Client: A tyrosine sits on one helix of this site, with a methionine and a phenylalanine close by. The target is a bacterial Knr4/Smi1-like domain-containing protein, and the design is a 78-residue minibinder. How do they meet?

Target: MKIKFEKYGLSPEKLEYMKRFNLKLDKRTTRNLINAHQTAEISTEMTCKLEEKINFNLPKDYFDFLLKQNGGIPSKSRIKSKVIDHFLSLKSDYKYNSIVDLLEEFASKGLPIATDPSGNYFLMKNDGKIYYFDHNSGEIDEKSGILAKNFTDLLENLK

Starting binder: SNLTNKEKKKLVELSKKAAKKIKTPEEFDKAGNEVIAEAGSDPEKRLQALFIFLAMVREEMQAMGKSDEYIDSIMKGN

Modelled complex:
């Protein structure tokens, strides 16, 4: 069935619950997550600029996802033994939700498209295949192998 | 720090179990505080625990056939 996406970040409703349960983050992080939830639409021009920076063309299915959805929290999150926390936005005030702000960290290994709850990344290589990056090792996890053949395959296999 | 996959599974199950028993806003508040406490002292983990709890309460009450109006009366109070 079709996967639904929720915007990443702190909605007004989530902020109300944070207050009710007396939970706080530092002010800068809170502001950035509020702004991430309000991420503006992106354009074909912005997405083409990403392609120039990574020196290859994005697969059409992922290119279209960025234009239509620009990241977000999927309604189904499991892929094989891994869990997706959220898909990244092209550009976001919260650095760890922002593809363009993370590019230098991963430039030679792949394009970061999503994170897991532990701060690891899902990387797309130039042929569209998707791999798991373990932040502790600083390497793509070879034991996991190819998680998905392409972005469409990834979404179709989320459970 | 972020919740591990094991921590997340534990909090999901705890939240689902609590959701089945919640019938008042006061019980909702109590259950929420208990779920947050299970996440420990790390502010980011506690916040993640809160959001797991909110999602699981709504999901379970919907599965029980409760209307959105009823669920909001519990989760948002009055």
């Amino acid at each position: 069935m079709k996967i639904k996406f929720e915007k990443y970040g702190l909605s007004p409703e989530k902020l109300e619950y944070m207050k009710r349960f007396n939970l706080k983050l530092d002010k800068r992080t809170t502001r950035n997550l509020i702004n991430a939830h309000q991420t503006a639409e992106i354009s074909t021009e912005m997405t083409c600029k990403l392609e120039e920076k990574i020196n290859f063309n994005l697969p059409k299915d992922y290119f279209d996802f960025l234009l239509k959805q620009n990241g977000g929290i999927p309604s189904k999150s499991r892929i094989k033994s891994k869990v997706i926390d959220h898909f990244l936005s092209l550009k976001s005030d919260y650095k760890y939700n922002s593809i363009v702000d993370l590019l230098e960290e991963f430039a030679s290994k792949g394009l970061p498209i999503a994170t897991d709850p532990s701060g690891n990344y899902f990387l797309m290589k130039n042929d569209g295949k998707i791999y798991y990056f373990d932040h502790n090792s600083g390497e793509i996890d070879e034991k996991s192998g190819i998680l998905a053949k392409n972005f469409t395959d990834l979404l179709e296999n989320l459970k | 720090s972020n919740l591990t996959n094991k921590e997340k599974k534990k909090l999901v199950e705890l939240s689902k179990k609590a959701a089945k028993k919640i019938k008042t806003p006061e019980e909702f508040d109590k259950a929420g505080n208990e779920v947050i406490a299970e996440a420990g002292s790390d502010p980011e983990k506690r916040l993640q625990a809160l959001f797991i709890f909110l999602a699981m309460v709504r999901e379970e009450m919907q599965a029980m056939g409760k209307s959105d109006e009823y669920i909001d009366s519990i989760m948002k109070g009055n």

Consultant: The structures and binding changes here are all computed, with nothing measured in a lab. That tyrosine is the target's Tyr17, which forms a largely hydrophobic surface with Met18, Phe21, Leu23 and Leu25. The binder covers it with Phe28, Asn33 and Ile36 from helix 2, and Arg46, Leu47, Leu50, Phe51 and Leu54 from helix 3. Binder Asp29 makes a salt bridge with target Arg20, while binder Asn2 and Lys8 rest against Pro117 in a target loop.

Client: Call the best design so far the template, with each round building on it. What does N5Y+K9E in helix 1 do?

Consultant: Predicted binding is about the same, so the template stays. Binder Asn5 only grazes target Val83 and Pro117, whereas the tyrosine lies against target Ser118, with no evident benefit. Binder position 9 has no lasting contact with either charge.

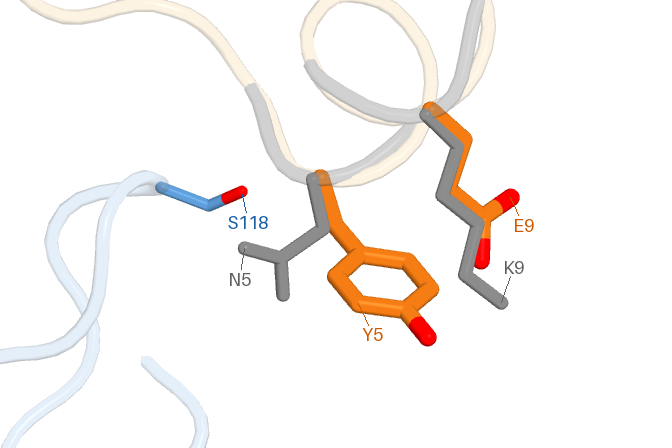
N5Y+K9E is shown with target Ser118, with old side chains in gray, new ones in orange and target residues in blue. These views use one predicted model apiece and draw its polar contacts as dashes; only those that persist from model to model count as bonds in the text.

Client: And N78Q, at the binder's C-terminus?

Consultant: The predicted effect is neutral, and the replacement is dropped. Neither amide engages the target steadily. Elsewhere, the backbones of binder Leu3 and Asn5 gain hydrogen bonds to target Ser118, and binder Leu47 leaves target Leu23.

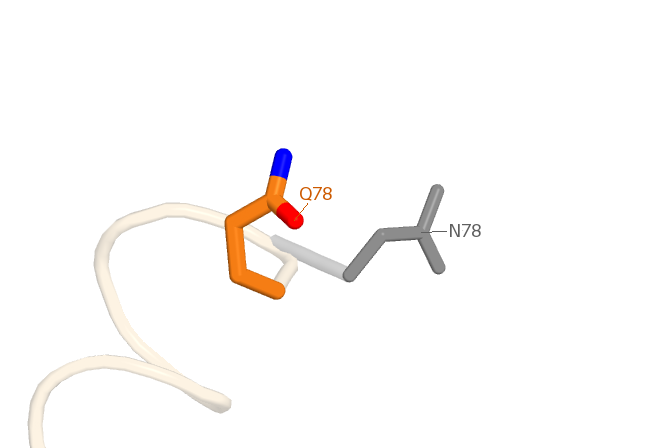
N78Q is shown with no target residue near enough to draw.

Client: What about P25I+I36R in helix 2?

Consultant: Predicted binding is far weaker, and the pair is discarded. In the template, binder Pro25 skims target Arg20 and binder Ile36 sits against target Phe21 and Leu23. The variant cannot be placed reliably on the target. A charged arginine plausibly suits that greasy surface poorly, but losing the proline could also matter.

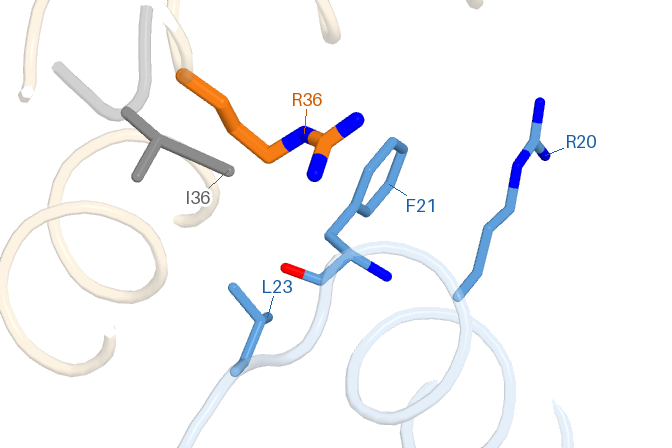
I36R is shown with target Arg20, Phe21 and Leu23.

Client: How does E44Q in helix 3 fare?

Consultant: It is predicted to bind more tightly and becomes the template. Binder Glu44 brushes target Leu25, and the glutamine has no steady partner, so direct contacts don't explain the gain. Binder Leu50 does now reach target Met18, which may reflect a small adjustment in fit.

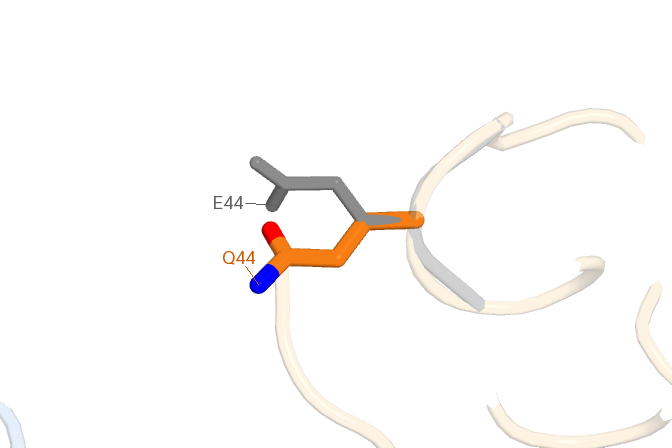
E44Q is shown with no target residue within drawing range.

Client: What comes of P43A+K76E, in helices 3 and 4?

Consultant: Predicted binding hardly moves, and neither replacement is kept. Binder position 43 stays in glancing contact with target Lys24 and, as alanine, also skims Leu25. Binder Lys76 lightly touches target Glu13, Tyr17 and Arg20; glutamate retains only the latter two. Both positions appear peripheral.

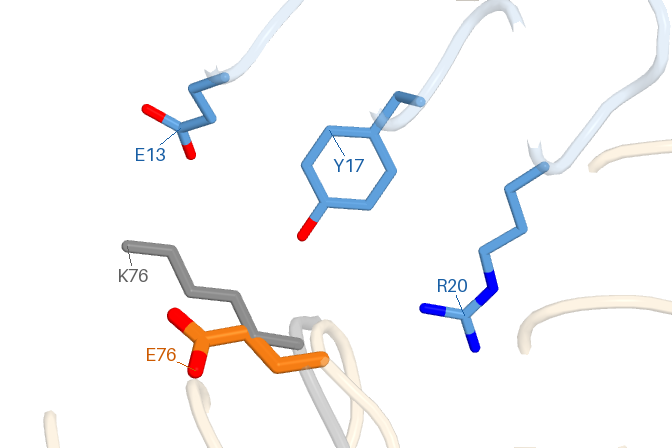
K76E is shown with target Glu13, Tyr17 and Arg20.

Client: And L50Y, in helix 3?

Consultant: The predicted effect is strongly negative, so leucine stays. Binder Leu50 nestles among target Tyr17, Met18, Phe21 and Leu23, and with tyrosine no dependable complex emerges. The likely inference is that this hydrophobic hollow cannot accommodate a larger ring with a polar hydroxyl.

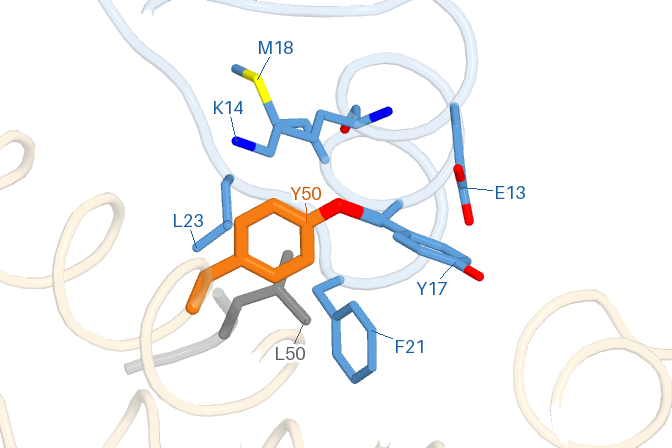
L50Y is shown with target residues including Tyr17, Met18, Phe21 and Leu23.

Client: What does K76D do?

Consultant: It leaves predicted binding about level and is not adopted. The aspartate trades the faint contacts of binder Lys76 for a hydrogen bond to target Tyr17. At the rim of an interface, such a bond may do little more than replace one to water.

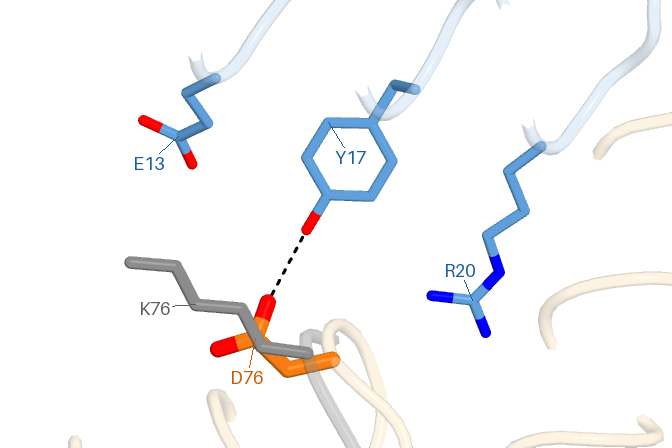
K76D is shown with target Glu13, Tyr17 and Arg20.

Client: How about F51M in helix 3?

Consultant: There is no appreciable predicted change, and the template stands. Binder Phe51 lies against target Leu10, Lys14 and Met18. Methionine keeps only Lys14, and binder Leu47 loses target Leu23. The ring's wider reach therefore seems dispensable.

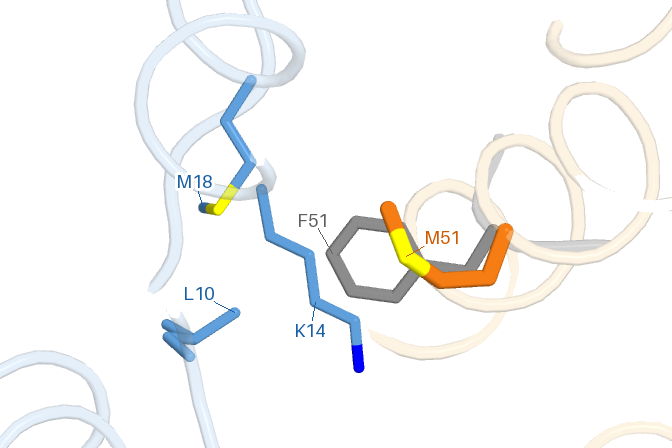
F51M is shown with target Leu10, Lys14 and Met18.

Client: What happens with L47E+L50P, in the same helix?

Consultant: This design is predicted to bind much more weakly and is set aside. Binder Leu47 covers target Met18, Leu23 and Leu25, but glutamate retains just Leu25. Proline at binder position 50 reaches only Leu23 of the target's hollow, and binder Arg46 loses its hold on that same residue. Charge on a hydrophobic surface and proline within a helix could each be costly; this round cannot separate them.

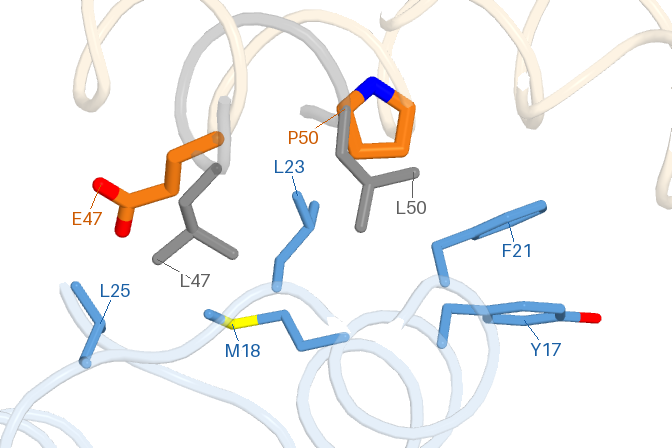
L47E+L50P is shown with target Tyr17, Met18, Phe21, Leu23 and Leu25.

Client: And F28L+N33V in helix 2?

Consultant: Predicted binding is essentially unchanged, so the pair is not carried forward. Binder Phe28 leans on target Tyr17, Arg20 and Phe21, while leucine merely grazes the latter two. Valine likewise loosens the contact of binder Asn33 with target Phe21, and binder Leu50 and Phe51 both lose target Met18. The contacts don't explain why so much thinning is tolerated.

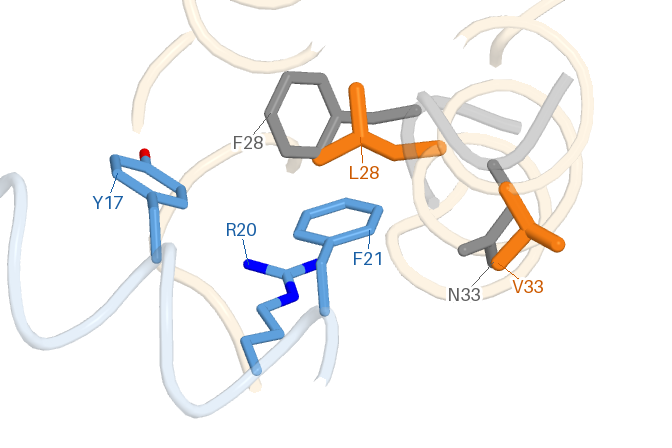
F28L+N33V is shown with target Tyr17, Arg20 and Phe21.

Client: What is the outcome for L50E+F51V?

Consultant: Predicted binding is much weaker, and the template is retained. No trustworthy arrangement is found, so there are no new contacts to compare with those of binder Leu50 and Phe51 around target Met18. Burying a carboxylate in the hydrophobic hollow is a plausible cause, consistent with the other losses involving position 50, though the valine may contribute.

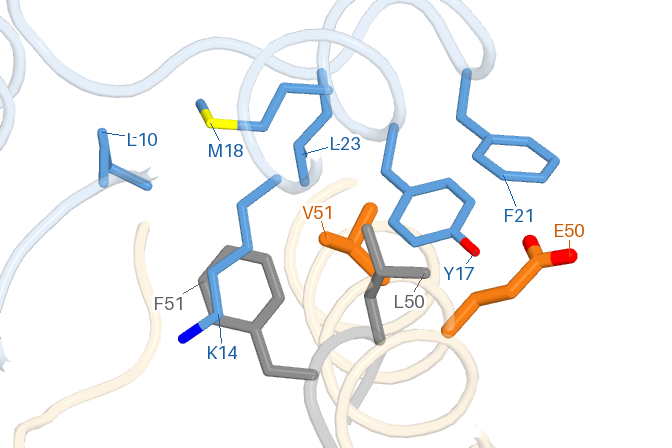
L50E+F51V is shown with target Leu10, Lys14, Tyr17, Met18, Phe21 and Leu23.

Client: What about F51L?

Consultant: The predicted effect is negligible, and phenylalanine remains. Like methionine, leucine holds on to target Lys14 while giving up Leu10 and Met18. Binder Leu47 again slips off target Leu23.

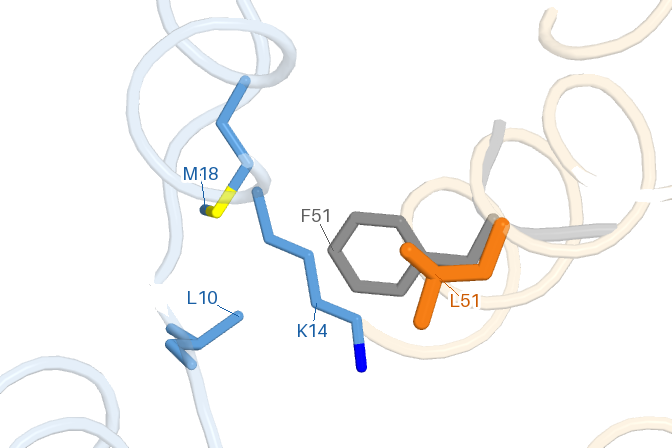
F51L is shown with target Leu10, Lys14 and Met18.

Client: And F51I?

Consultant: It is predicted to bind about as tightly as the template, which stays. Isoleucine also keeps only target Lys14, while binder Leu47 exchanges target Leu23 for Leu10. Binder position 51 apparently accepts several sizeable hydrophobic side chains, whether aromatic, straight or branched.

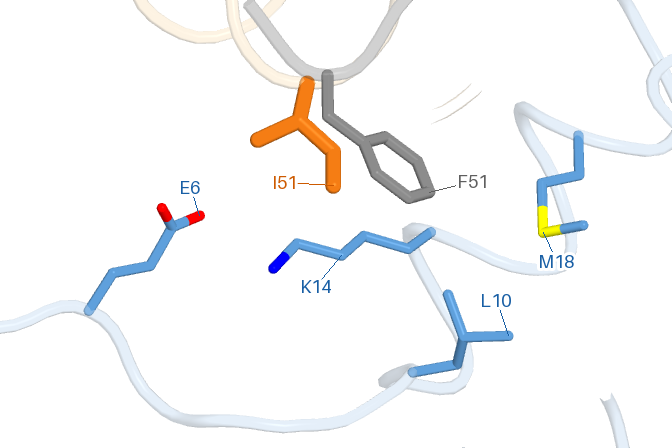
F51I is shown with target Glu6, Leu10, Lys14 and Met18.

Client: What does A55K in helix 3 do?

Consultant: Predicted binding is far stronger, and A55K joins E44Q in the template. Binder Ala55 has no stable contact, but lysine hydrogen-bonds to target Ser77 and the backbone of Ile84, and lies against Asp85. Its length and positive amine probably suit this cluster of oxygen atoms beside an acidic residue.

The binder also shifts. Its Asn5, Lys8 and Val12 now meet target His135, Ser118 and Pro117, respectively, while its Leu47 loses target Leu23 and its Phe51 loses target Met18. The gain belongs to this one replacement, though some of it may come through the repositioning.

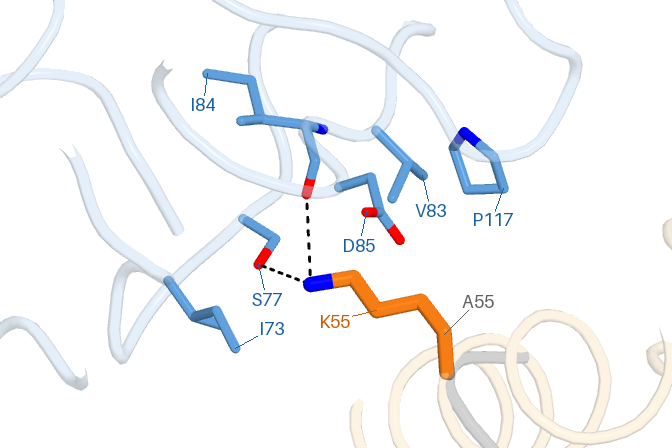
A55K is shown with target Ile73, Ser77, Val83, Ile84, Asp85 and Pro117.

Client: How does K76L compare with that template?

Consultant: Predicted binding is much the same, so lysine stays. Leucine skims target Tyr17 and Arg20 and drops the faint contact with Glu13. With positive, negative and nonpolar side chains faring alike, binder position 76 seems to contribute little.

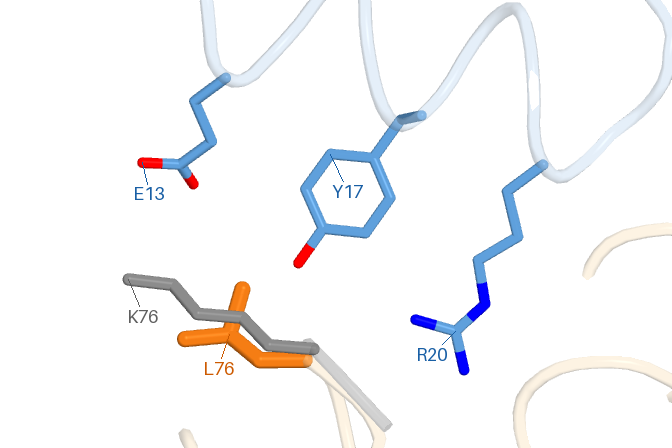
K76L is shown with target Glu13, Tyr17 and Arg20.

Client: And N5I+M56F, in helices 1 and 3?

Consultant: The predicted effect is negative, and both are discarded. Binder Asn5 hydrogen-bonds to target His135, which isoleucine's side chain cannot do; it only brushes target Arg78. Binder Met56 rests on target Pro117, whereas phenylalanine finds no steady partner.

The binder shifts, regaining the contacts of its Leu47 with target Leu23 and its Phe51 with target Met18. However, its Lys8 and Val12 leave target Ser118 and Pro117, and its Lys55 loses the bond to target Ser77. That looks like a partial undoing of the A55K arrangement, and either replacement could be responsible.

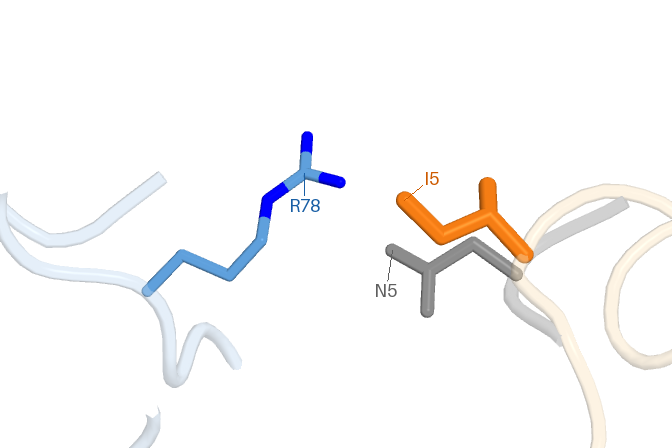
N5I is shown with target Arg78.

Client: What about K16E+E59S, also in helices 1 and 3?

Consultant: The design is predicted to bind more tightly, and both replacements enter the template. Binder Lys16 has no lasting contact, but glutamate forms a salt bridge with target Arg78. At binder position 59, serine replaces glutamate's salt bridge to that arginine with a hydrogen bond and stays against target Val83.

Binder Glu60 now also pairs with target Arg78, binder Gln62 bonds to the backbone of target Ser75, and binder Phe51 regains target Met18, although binder Asn5 no longer lies against target His135. Surrounding the arginine with acidic and polar partners probably helps, but neither replacement can be credited alone.

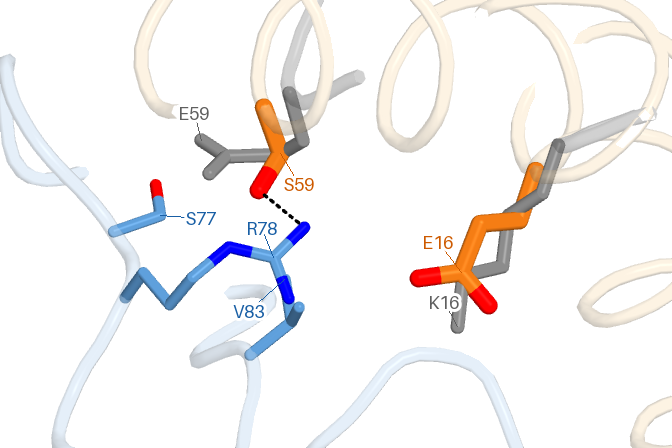
K16E+E59S is shown with target Ser77, Arg78 and Val83.

Client: Which design is best overall?

Consultant: The one carrying K16E+E44Q+A55K+E59S. Its predicted binding is far stronger than the starting binder's, and its interface is modelled with confidence.

Final binder: SNLTNKEKKKLVELSEKAAKKIKTPEEFDKAGNEVIAEAGSDPQKRLQALFIFLKMVRSEMQAMGKSDEYIDSIMKGN

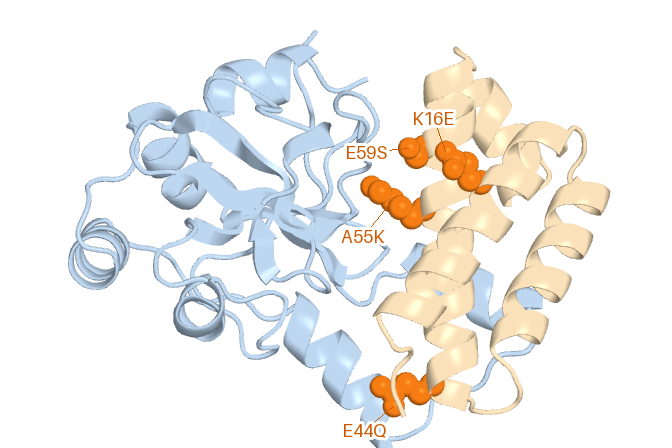
The whole final complex is shown with the target in pale blue, the binder in pale orange and side chains that differ from the start as orange spheres.

Client: So what does this target want from a binder?

Consultant: The predictions favor hydrophobic cover for the target's helical patch and polar partners for the neighboring strand and loops. On the patch, they favor leucine at binder position 50, among target Tyr17, Met18, Phe21 and Leu23. Nonpolar Ile36 and Leu47 flank it on the binder, though the evidence for those comes from paired replacements.

On the polar side, the clearest preference is lysine at binder position 55, reaching target Ser77, Ile84 and Asp85. Binder Glu16 and Ser59 are favored as a pair, joining Glu60 around target Arg78. Glutamine is preferred to glutamate at binder position 44 for unclear reasons, and keeping binder Asn5 and Met56 is favored over N5I+M56F.

Binder position 51 tolerates several hydrophobic side chains, and position 76 varied chemistry, without predicted gain. The predictions argue against tyrosine at binder position 50 and, less directly, against putting charge at positions 36, 47 or 50, or proline in the middle of helix 3.